Mutating an antibody against a HicA toxin

The target, a bacterial addiction module toxin of the HicA family: MSKLPVVSGKETIKALQKIGYQTVRQKGSHVRLRDDTNPTHIPITVPLHKEIKHGLLRRIIKDSTLSVEQFVELL

The starting antibody, as heavy-chain and light-chain variable domains: VH: EVQLLESGGGLVQPGGSLRLSCAASGFALSLGSTTWVRQAPGKGLEWVSSILWQGNNKYYADSVKGRFTISRDNSKNTLYLQMNSLRAEDTAVYYCAKPVPDDDDDKIRLLWGRGTLVTVSS VL: DIQMTQSPSSLSASVGDRVTITCRASQSIEERLNWYQQKPGKAPKLLIYAAYNLQSGVPSRFSGSGSGTDFTLTISSLQPEDFATYYCQQKMNGKGTFGQGTKLEIK

Backbone model:
Amino acid sequence: MSKLPVVSGKETIKALQKIGYQTVRQKGSHVRLRDDTNPTHIPITVPLHKEIKHGLLRRIIKDSTLSVEQFVELL
Amino acid sequence: EVQLLESGGGLVQPGGSLRLSCAASGFALSLGSTTWVRQAPGKGLEWVSSILWQGNNKYYADSVKGRFTISRDNSKNTLYLQMNSLRAEDTAVYYCAKPVPDDDDDKIRLLWGRGTLVTVSS
Amino acid sequence: DIQMTQSPSSLSASVGDRVTITCRASQSIEERLNWYQQKPGKAPKLLIYAAYNLQSGVPSRFSGSGSGTDFTLTISSLQPEDFATYYCQQKMNGKGTFGQGTKLEIK
Repeated sequence: MSKLPVVSGKETIKALQKIGYQTVRQKGSHVRLRDDTNPTHIPITVPLHKEIKHGLLRRIIKDSTLSVEQFVELL
Repeated sequence: EVQLLESGGGLVQPGGSLRLSCAASGFALSLGSTTWVRQAPGKGLEWVSSILWQGNNKYYADSVKGRFTISRDNSKNTLYLQMNSLRAEDTAVYYCAKPVPDDDDDKIRLLWGRGTLVTVSS
Repeated sequence: DIQMTQSPSSLSASVGDRVTITCRASQSIEERLNWYQQKPGKAPKLLIYAAYNLQSGVPSRFSGSGSGTDFTLTISSLQPEDFATYYCQQKMNGKGTFGQGTKLEIK
């Protein structure tokens, strides 16, 4: 199991955009992303924190259908 | 810079076959979905086929299902459309299209190739 | 399959006019709809994604609205460069079906 990286919300969004996610809404510090080109990609909300807590990051990676290793390669 | 370039179009008789290629540079086709869209002369846009980045999930328009096959060779960073049993109504400019990240903001831009013309005529 | 019907098929308008083009889906597509502009001999240009999100570099006179089955593209004050054909495209089911197009011509 690869160790989770320390990443910001902005870095996380940029990685998700590489696999097709787009920003569709922002409410305060929370950004909603959707990938309308891929039915297996569920919508994801990413907070614009300087550091995403590991529990949330694991969920984002899982919901985007990535492995931790794949996510790290997108950074 | 990022680029898509279609090739393989030409004149073919009804019942014939062609294989279109879409070569990508500046980004990996294996990331995200990639699509073929066609436009017959003087007509509207028609979605033809899409391939998802994960596995072999492939989608086809009813008008081409069973005759066309989309595929991707990640080692060559190239998308293909194998077109068999061609008909006059398949005559069109064929584009490949792919969402890519926009470097200047948090949005995706849709990258299109220049298109390749397929003419199916006796 | 999801059918996309655009209205009108063609439209004549003058510079400065407010123009509205509609698109109807045969079943709910939520907000999964794109709008494109295409000029003769050119590849299409994405204007609006996810029903109402303006793409980078697209003038603010363009706006999109709607959800479910009924969607609208509005140009608030038509400019000479806006004469083109406009397409909607649904993005719900992995099949990116287009509407038949709306040709916007100078009056």

The site spanned helices, strands and loops of the toxin. The heavy-chain loops met the target's Gln17 and Lys18, its Thr37 to His41 loop, and the hydrophobic Leu66 and Leu74. Light-chain residues lay along the target's Gln22 to Arg25 stretch and beside its Arg34 and Asp36. Numbering runs sequentially along each chain and follows no antibody scheme.

All structures and binding effects described here were computed, and none was measured. Each candidate was made from, and compared with, the best design so far, called the reference.

1. The first candidate had alanine in place of heavy-chain Gly32, a CDR-H1 residue that only grazed the target's Lys18 and Ile19. Predicted affinity was lower, and the starting design remained the reference. No reliable binding pose emerged. Glycine takes little room and permits unusual backbone angles, so even a methyl group may have crowded or strained this loop.

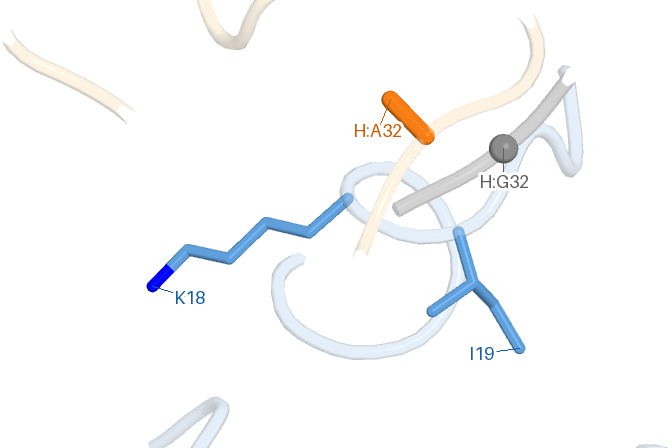
Alanine in place of heavy-chain Gly32 beside Lys18 and Ile19, with the old side chain gray, the new one orange and target residues blue. Each close-up shows one of several predicted models, with close polar atoms joined by dashes; some don't hold up in repeat predictions, and the text doesn't count them.

2. Serine was put in place of heavy-chain Asp105, which had no lasting target contact from its position in CDR-H3. The mutation was expected to enhance affinity, and this candidate became the reference. The backbones of heavy-chain Ser105 and Asp102 both formed hydrogen bonds to the target's Lys14, and light-chain Asn53 gained one to the target's Val24 backbone. Removing one charge from a run of aspartates may have eased repulsion within the loop and let it settle.

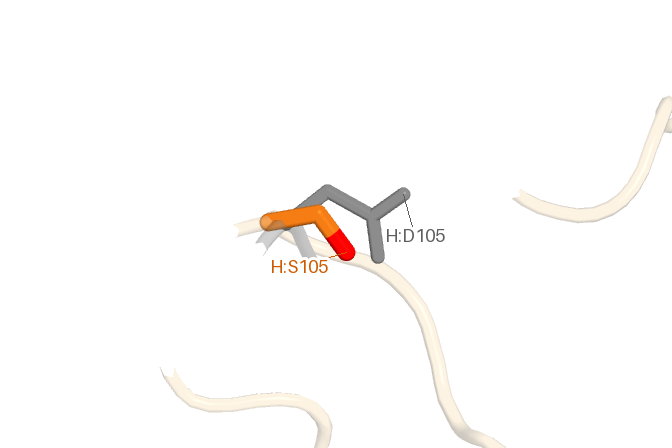
Serine in place of heavy-chain Asp105, with no target residue close enough to draw.

3. Next came leucine in place of heavy-chain Lys107, which brushed the target's Gln17. This was predicted to be damaging and was dropped. Leucine made equally little contact, while light-chain Glu31 lost its salt bridge to the target's Arg25 and light-chain Arg32 stopped packing against the target's Arg34. The lysine may have helped organize its acidic loop, though the local contacts did not explain these distant losses.

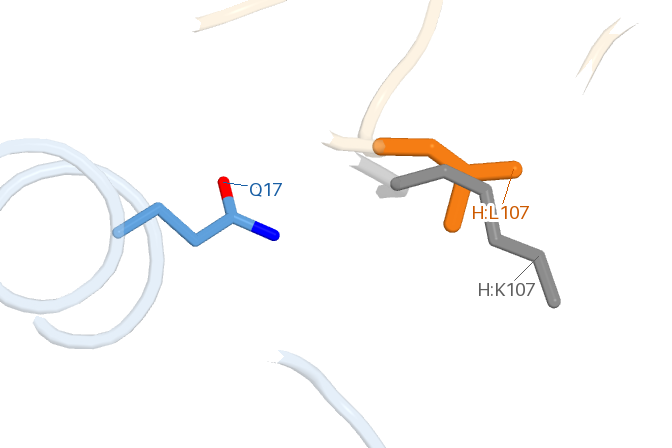
Leucine in place of heavy-chain Lys107, near the target's Gln17.

4. This candidate combined leucine in place of heavy-chain Gly32 with isoleucine in place of light-chain Glu31. The glycine lightly touched the target's Lys18 to Gly20, and the glutamate paired with its Arg25. Predicted affinity was far lower, and the reference stood. The complex could not be modelled with confidence. Crowding at position 32 would fit the alanine result, but losing the salt bridge could also have contributed.

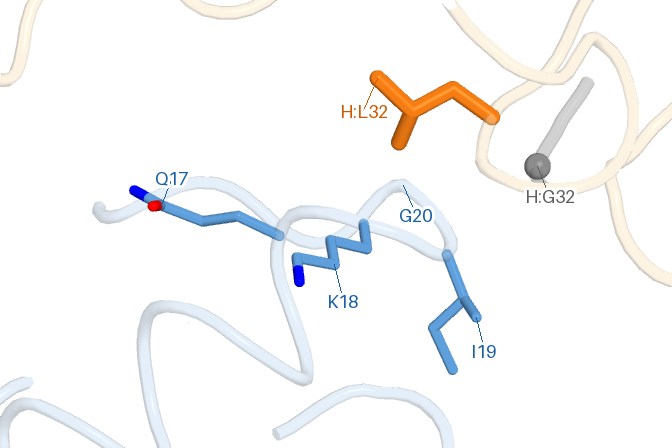
Leucine in place of heavy-chain Gly32, overlaid on the reference pose near the target's Gln17, Lys18, Ile19 and Gly20.

5. Tyrosine in place of heavy-chain Asp102 accompanied proline in place of light-chain Arg32. The aspartate's backbone bonded to the target's Lys14. The arginine formed a salt bridge with the target's Asp36 and packed against its Arg34 despite their like charges. The pair was expected to reduce affinity sharply and was discarded. No dependable pose was found. Proline cannot form that salt bridge and constrains the backbone, although the tyrosine might share the blame.

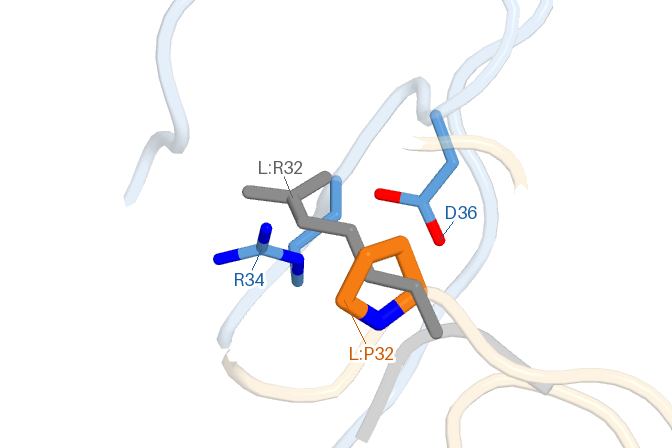
Proline in place of light-chain Arg32, beside the target's Arg34 and Asp36.

6. Glycine went in place of heavy-chain Leu52, and asparagine in place of light-chain Lys91. The original residues rested against the target's Asn38 and Asp36, respectively. The combination was predicted to be severely damaging and was not kept. Its binding pose was uncertain. Both mutations shortened side chains that supported the same target loop, which may have left it poorly held.

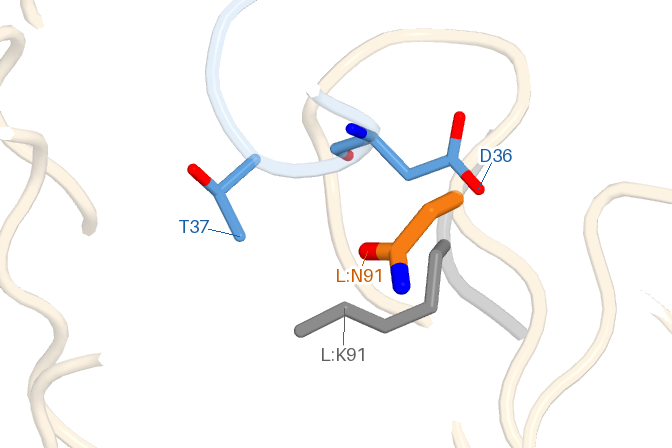
Asparagine in place of light-chain Lys91, near the target's Asp36 and Thr37.

7. Arginine was tried in place of heavy-chain Ser105, whose backbone bonded to the target's Lys14. Predicted affinity fell, so serine stayed. Arginine found no steady partner, and the bond from heavy-chain Asp102 to Lys14 also disappeared. A long, positive side chain probably sat poorly beside this lysine-bearing part of the target.

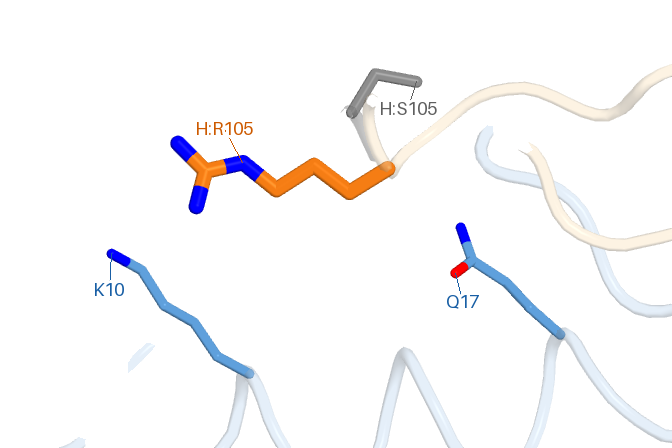
Arginine in place of heavy-chain Ser105, near the target's Lys10 and Gln17.

8. Here glutamate stood in place of heavy-chain Asp102, and glutamine in place of heavy-chain Asp103. Only Asp102 had a steady contact, its backbone bond to the target's Lys14. The pair was predicted to be tolerated, with affinity about the same, and the reference was retained. Neither new residue engaged the target, and heavy-chain Ser105 lost its Lys14 bond. Gains elsewhere, including hydrogen bonds from heavy-chain Ser33 and Trp53 to the target's Thr37 backbone and His41, may have compensated.

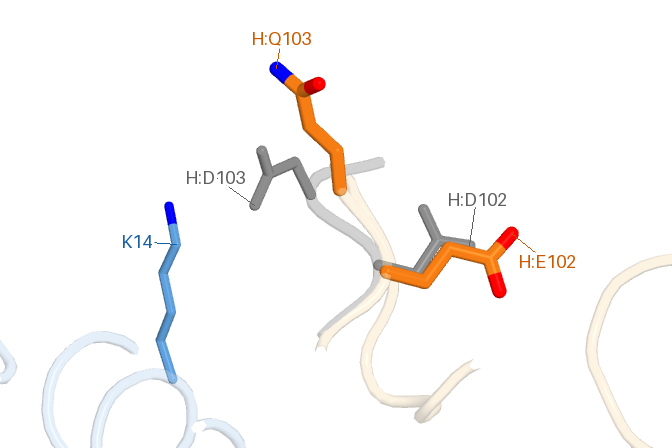
Glutamate and glutamine in place of heavy-chain Asp102 and Asp103, near the target's Lys14.

9. Isoleucine in place of heavy-chain Leu31 was paired with serine in place of heavy-chain Pro101. Both original residues leaned on the target's Lys18, and the leucine also reached its Leu74. Predicted affinity dropped steeply, and neither mutation was kept. No trustworthy pose resulted. Isoleucine branches closer to the backbone and serine lacks proline's rigidity, so either could have disturbed the fit.

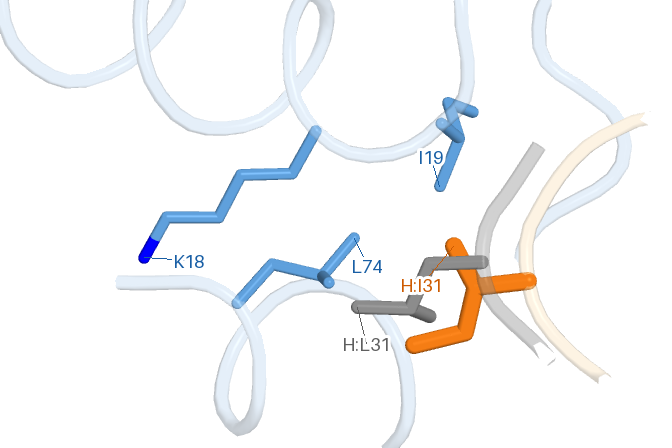
Isoleucine in place of heavy-chain Leu31, near the target's Lys18, Ile19 and Leu74.

10. This candidate carried tyrosine in place of heavy-chain Leu31, which touched the target's Lys18 and Leu74, and aspartate in place of light-chain Glu31, the partner of the target's Arg25. Together they were predicted to be advantageous, and both entered the reference. Tyrosine packed against the target's Ile19 and Leu74 and hydrogen-bonded to its Glu73, while aspartate paired with its Arg34 instead of Arg25. A few contacts were lost, including two with the target's Val24. An aromatic ring with a hydroxyl plausibly suited a hydrophobic patch with an acidic rim, but neither mutation was tested alone.

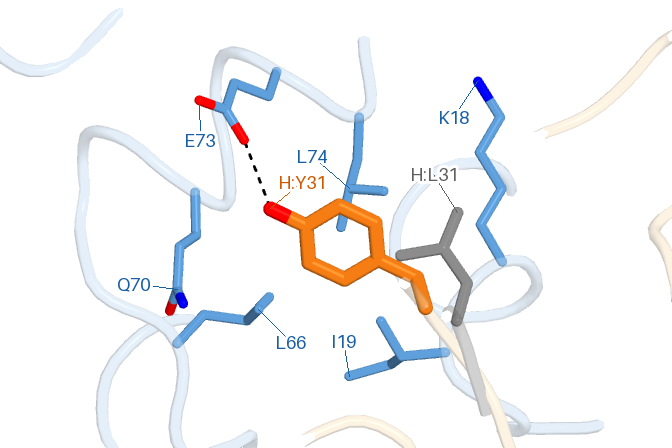
Tyrosine in place of heavy-chain Leu31, among the target's Lys18, Ile19, Leu66, Gln70, Glu73 and Leu74.

11. Aspartate was placed in the position of heavy-chain Ser33, which hydrogen-bonded to the target's Thr37. It was expected to reduce affinity and was set aside. Aspartate still bonded to Thr37 and also packed against it, and light-chain Lys91 gained a bond to the same threonine. These contacts did not explain the decline, though partly burying a charge near the target's Asp35 and Asp36 may have been costly.

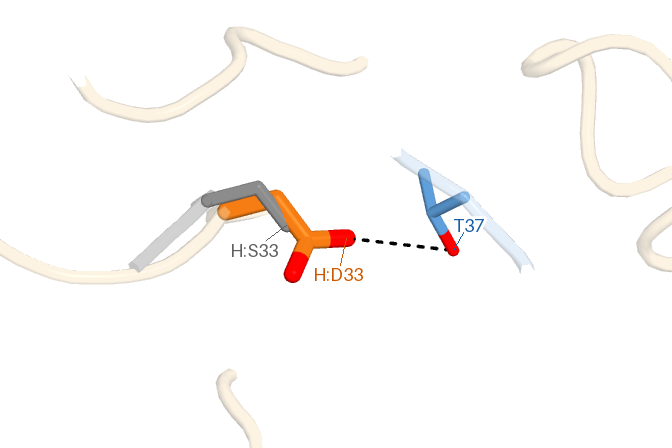
Aspartate in place of heavy-chain Ser33, beside the target's Thr37.

12. Alanine in place of heavy-chain Ser33 removed the hydroxyl from that same Thr37 contact. Predicted affinity was lower, and serine was retained. Alanine packed against the threonine without a hydrogen bond, and light-chain Ala50 regained contact with the target's Val24. Taken with the aspartate result, this suggested a preference for a small, neutral hydrogen-bonding group.

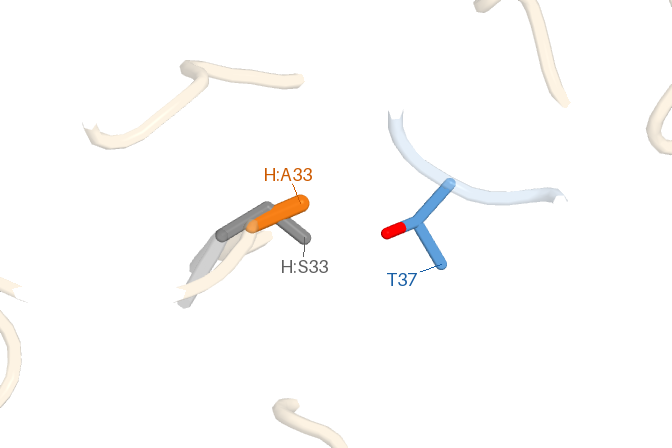
Alanine in place of heavy-chain Ser33, beside the target's Thr37.

13. Glutamate in place of heavy-chain Asp102, whose backbone bonded to the target's Lys14, was now tested alone. The mutation was predicted to be damaging and was not adopted. Both the charge and the backbone bond survived, so the contacts offered no explanation.

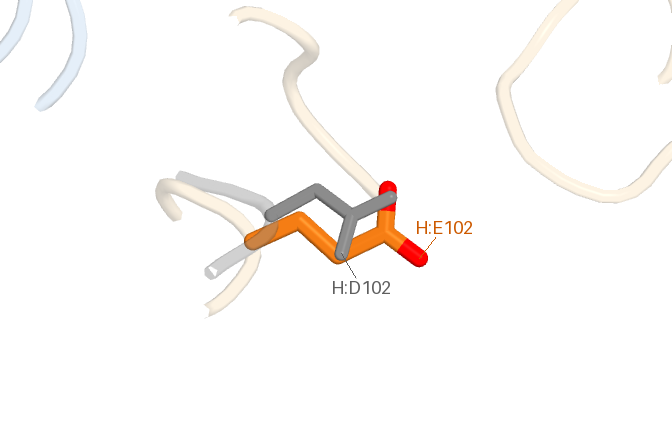
Glutamate in place of heavy-chain Asp102, with no target residue within drawing range.

14. Arginine in place of heavy-chain Ser33 came with lysine in place of heavy-chain Ser105. The serines had bonded to the target's Thr37 and Lys14, respectively. Predicted affinity was much lower, leaving the reference unchanged. The antibody could not be confidently positioned. Long, charged side chains may have fitted poorly at either site, consistent with the earlier single mutations there.

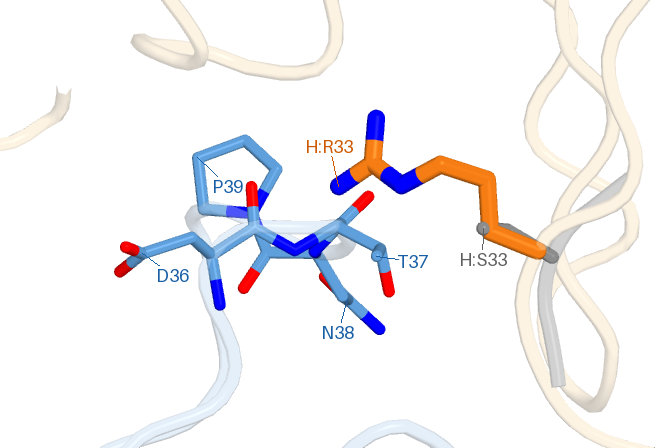
Arginine in place of heavy-chain Ser33, overlaid on the reference pose near the target's Asp36, Thr37, Asn38 and Pro39.

15. Glutamine was introduced in place of heavy-chain Pro101, which packed against the target's Gln17 and Lys18. This was expected to reduce affinity, so proline stayed. Glutamine kept that packing and added hydrogen bonds to the target's Gln17 and Lys14 backbone. However, heavy-chain Asp102 lost its Lys14 bond, and heavy-chain Trp53 lost contact with the target's Gln70. Proline's hold on the loop's shape may have been worth more than the extra bonds.

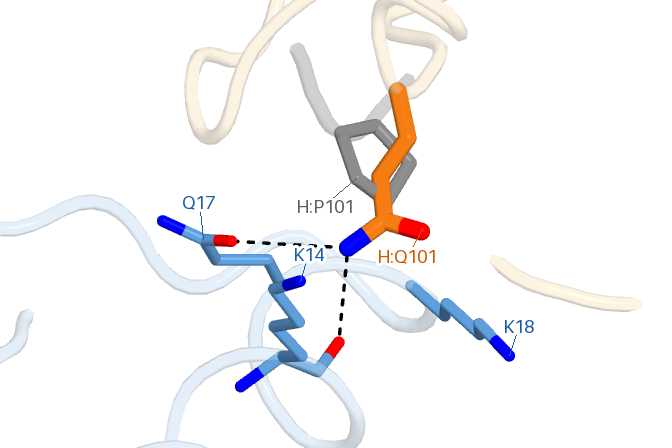
Glutamine in place of heavy-chain Pro101, near the target's Lys14, Gln17 and Lys18.

16. Glutamine in place of heavy-chain Pro101 was then combined with glutamine in place of light-chain Arg32. The proline touched the target's Gln17 and Lys18, and the arginine its Arg34 and Asp36. The pair was predicted to be highly damaging and was discarded. No credible pose remained. Because the heavy-chain mutation alone had been milder, the arginine's salt bridge to Asp36 probably mattered more than any repulsion from Arg34.

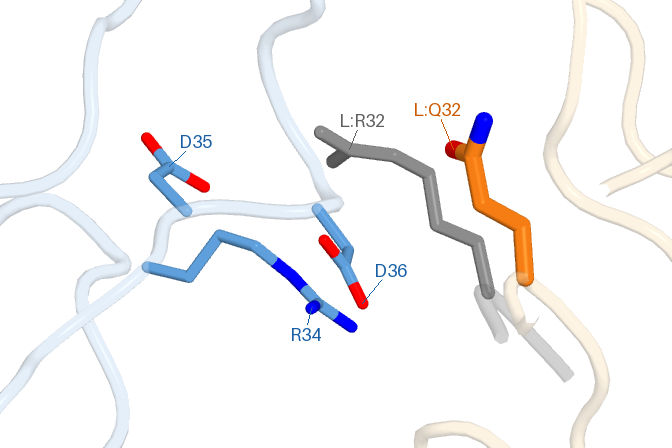
Glutamine in place of light-chain Arg32, overlaid on the reference pose near the target's Arg34, Asp35 and Asp36.

17. Lysine was put in place of heavy-chain Pro99, which made only glancing contact with the target's Thr37. Predicted affinity was higher, and this candidate became the reference. Lysine formed a salt bridge with the target's Asp35, hydrogen-bonded to its Gly20 backbone and packed against Gly20 and Gln22. Heavy-chain Leu52 and Trp53 also gained contacts with the target's Pro39 and His41, respectively. The long side chain apparently reached an acid and a carbonyl that proline had left unused.

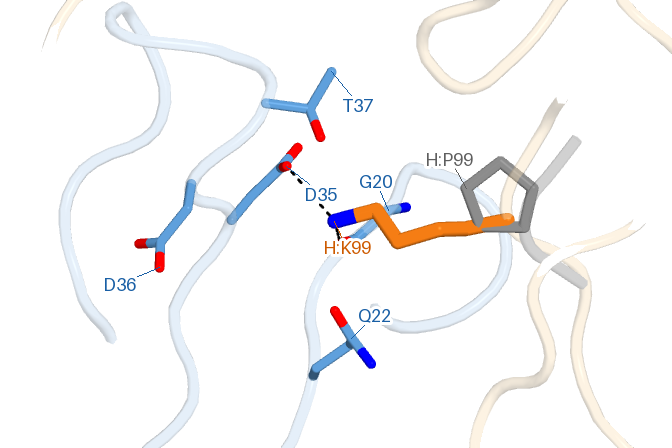
Lysine in place of heavy-chain Pro99, among the target's Gly20, Gln22, Asp35, Asp36 and Thr37.

Candidate 17 was the best overall, carrying heavy-chain Tyr31, Lys99 and Ser105 and light-chain Asp31. Its predicted affinity was far higher than the starting design's, although the interface was modelled with only moderate confidence.

The final sequence: VH: EVQLLESGGGLVQPGGSLRLSCAASGFALSYGSTTWVRQAPGKGLEWVSSILWQGNNKYYADSVKGRFTISRDNSKNTLYLQMNSLRAEDTAVYYCAKKVPDDDSDKIRLLWGRGTLVTVSS VL: DIQMTQSPSSLSASVGDRVTITCRASQSIEDRLNWYQQKPGKAPKLLIYAAYNLQSGVPSRFSGSGSGTDFTLTISSLQPEDFATYYCQQKMNGKGTFGQGTKLEIK

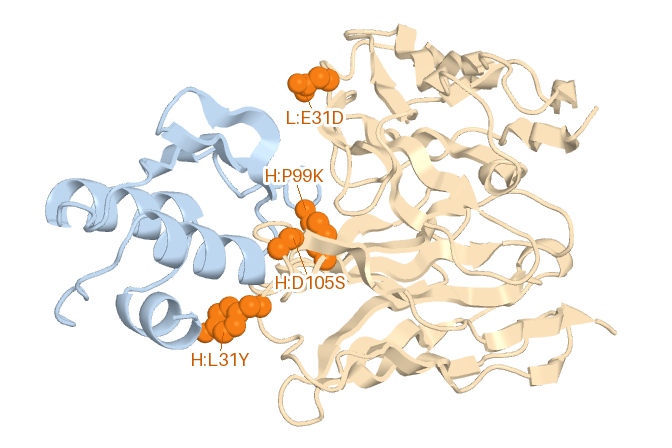
The whole final complex, with the target pale blue, the antibody pale orange and side chains that differ from the start as orange spheres.

The predictions favored well-placed charges: heavy-chain Lys99 at the target's Asp35, light-chain Arg32 at its Asp36 and, less certainly, light-chain Asp31 at its Arg34. Aromatic heavy-chain Tyr31 and Trp53 covered the target's Ile19 and Leu66, though neither was assessed alone. Heavy-chain Leu52 and light-chain Lys91 supported the target's Asp36 to Pro39 loop. Elsewhere in the heavy chain, the preference was for glycine at 32, small neutral serines at 33 and 105, proline at 101, aspartate at 102 and lysine at 107. The predictions argued against enlarging the small residues, placing charge at 33 or 105, giving up the Asp36 salt bridge, or trading loop rigidity for extra hydrogen bonds.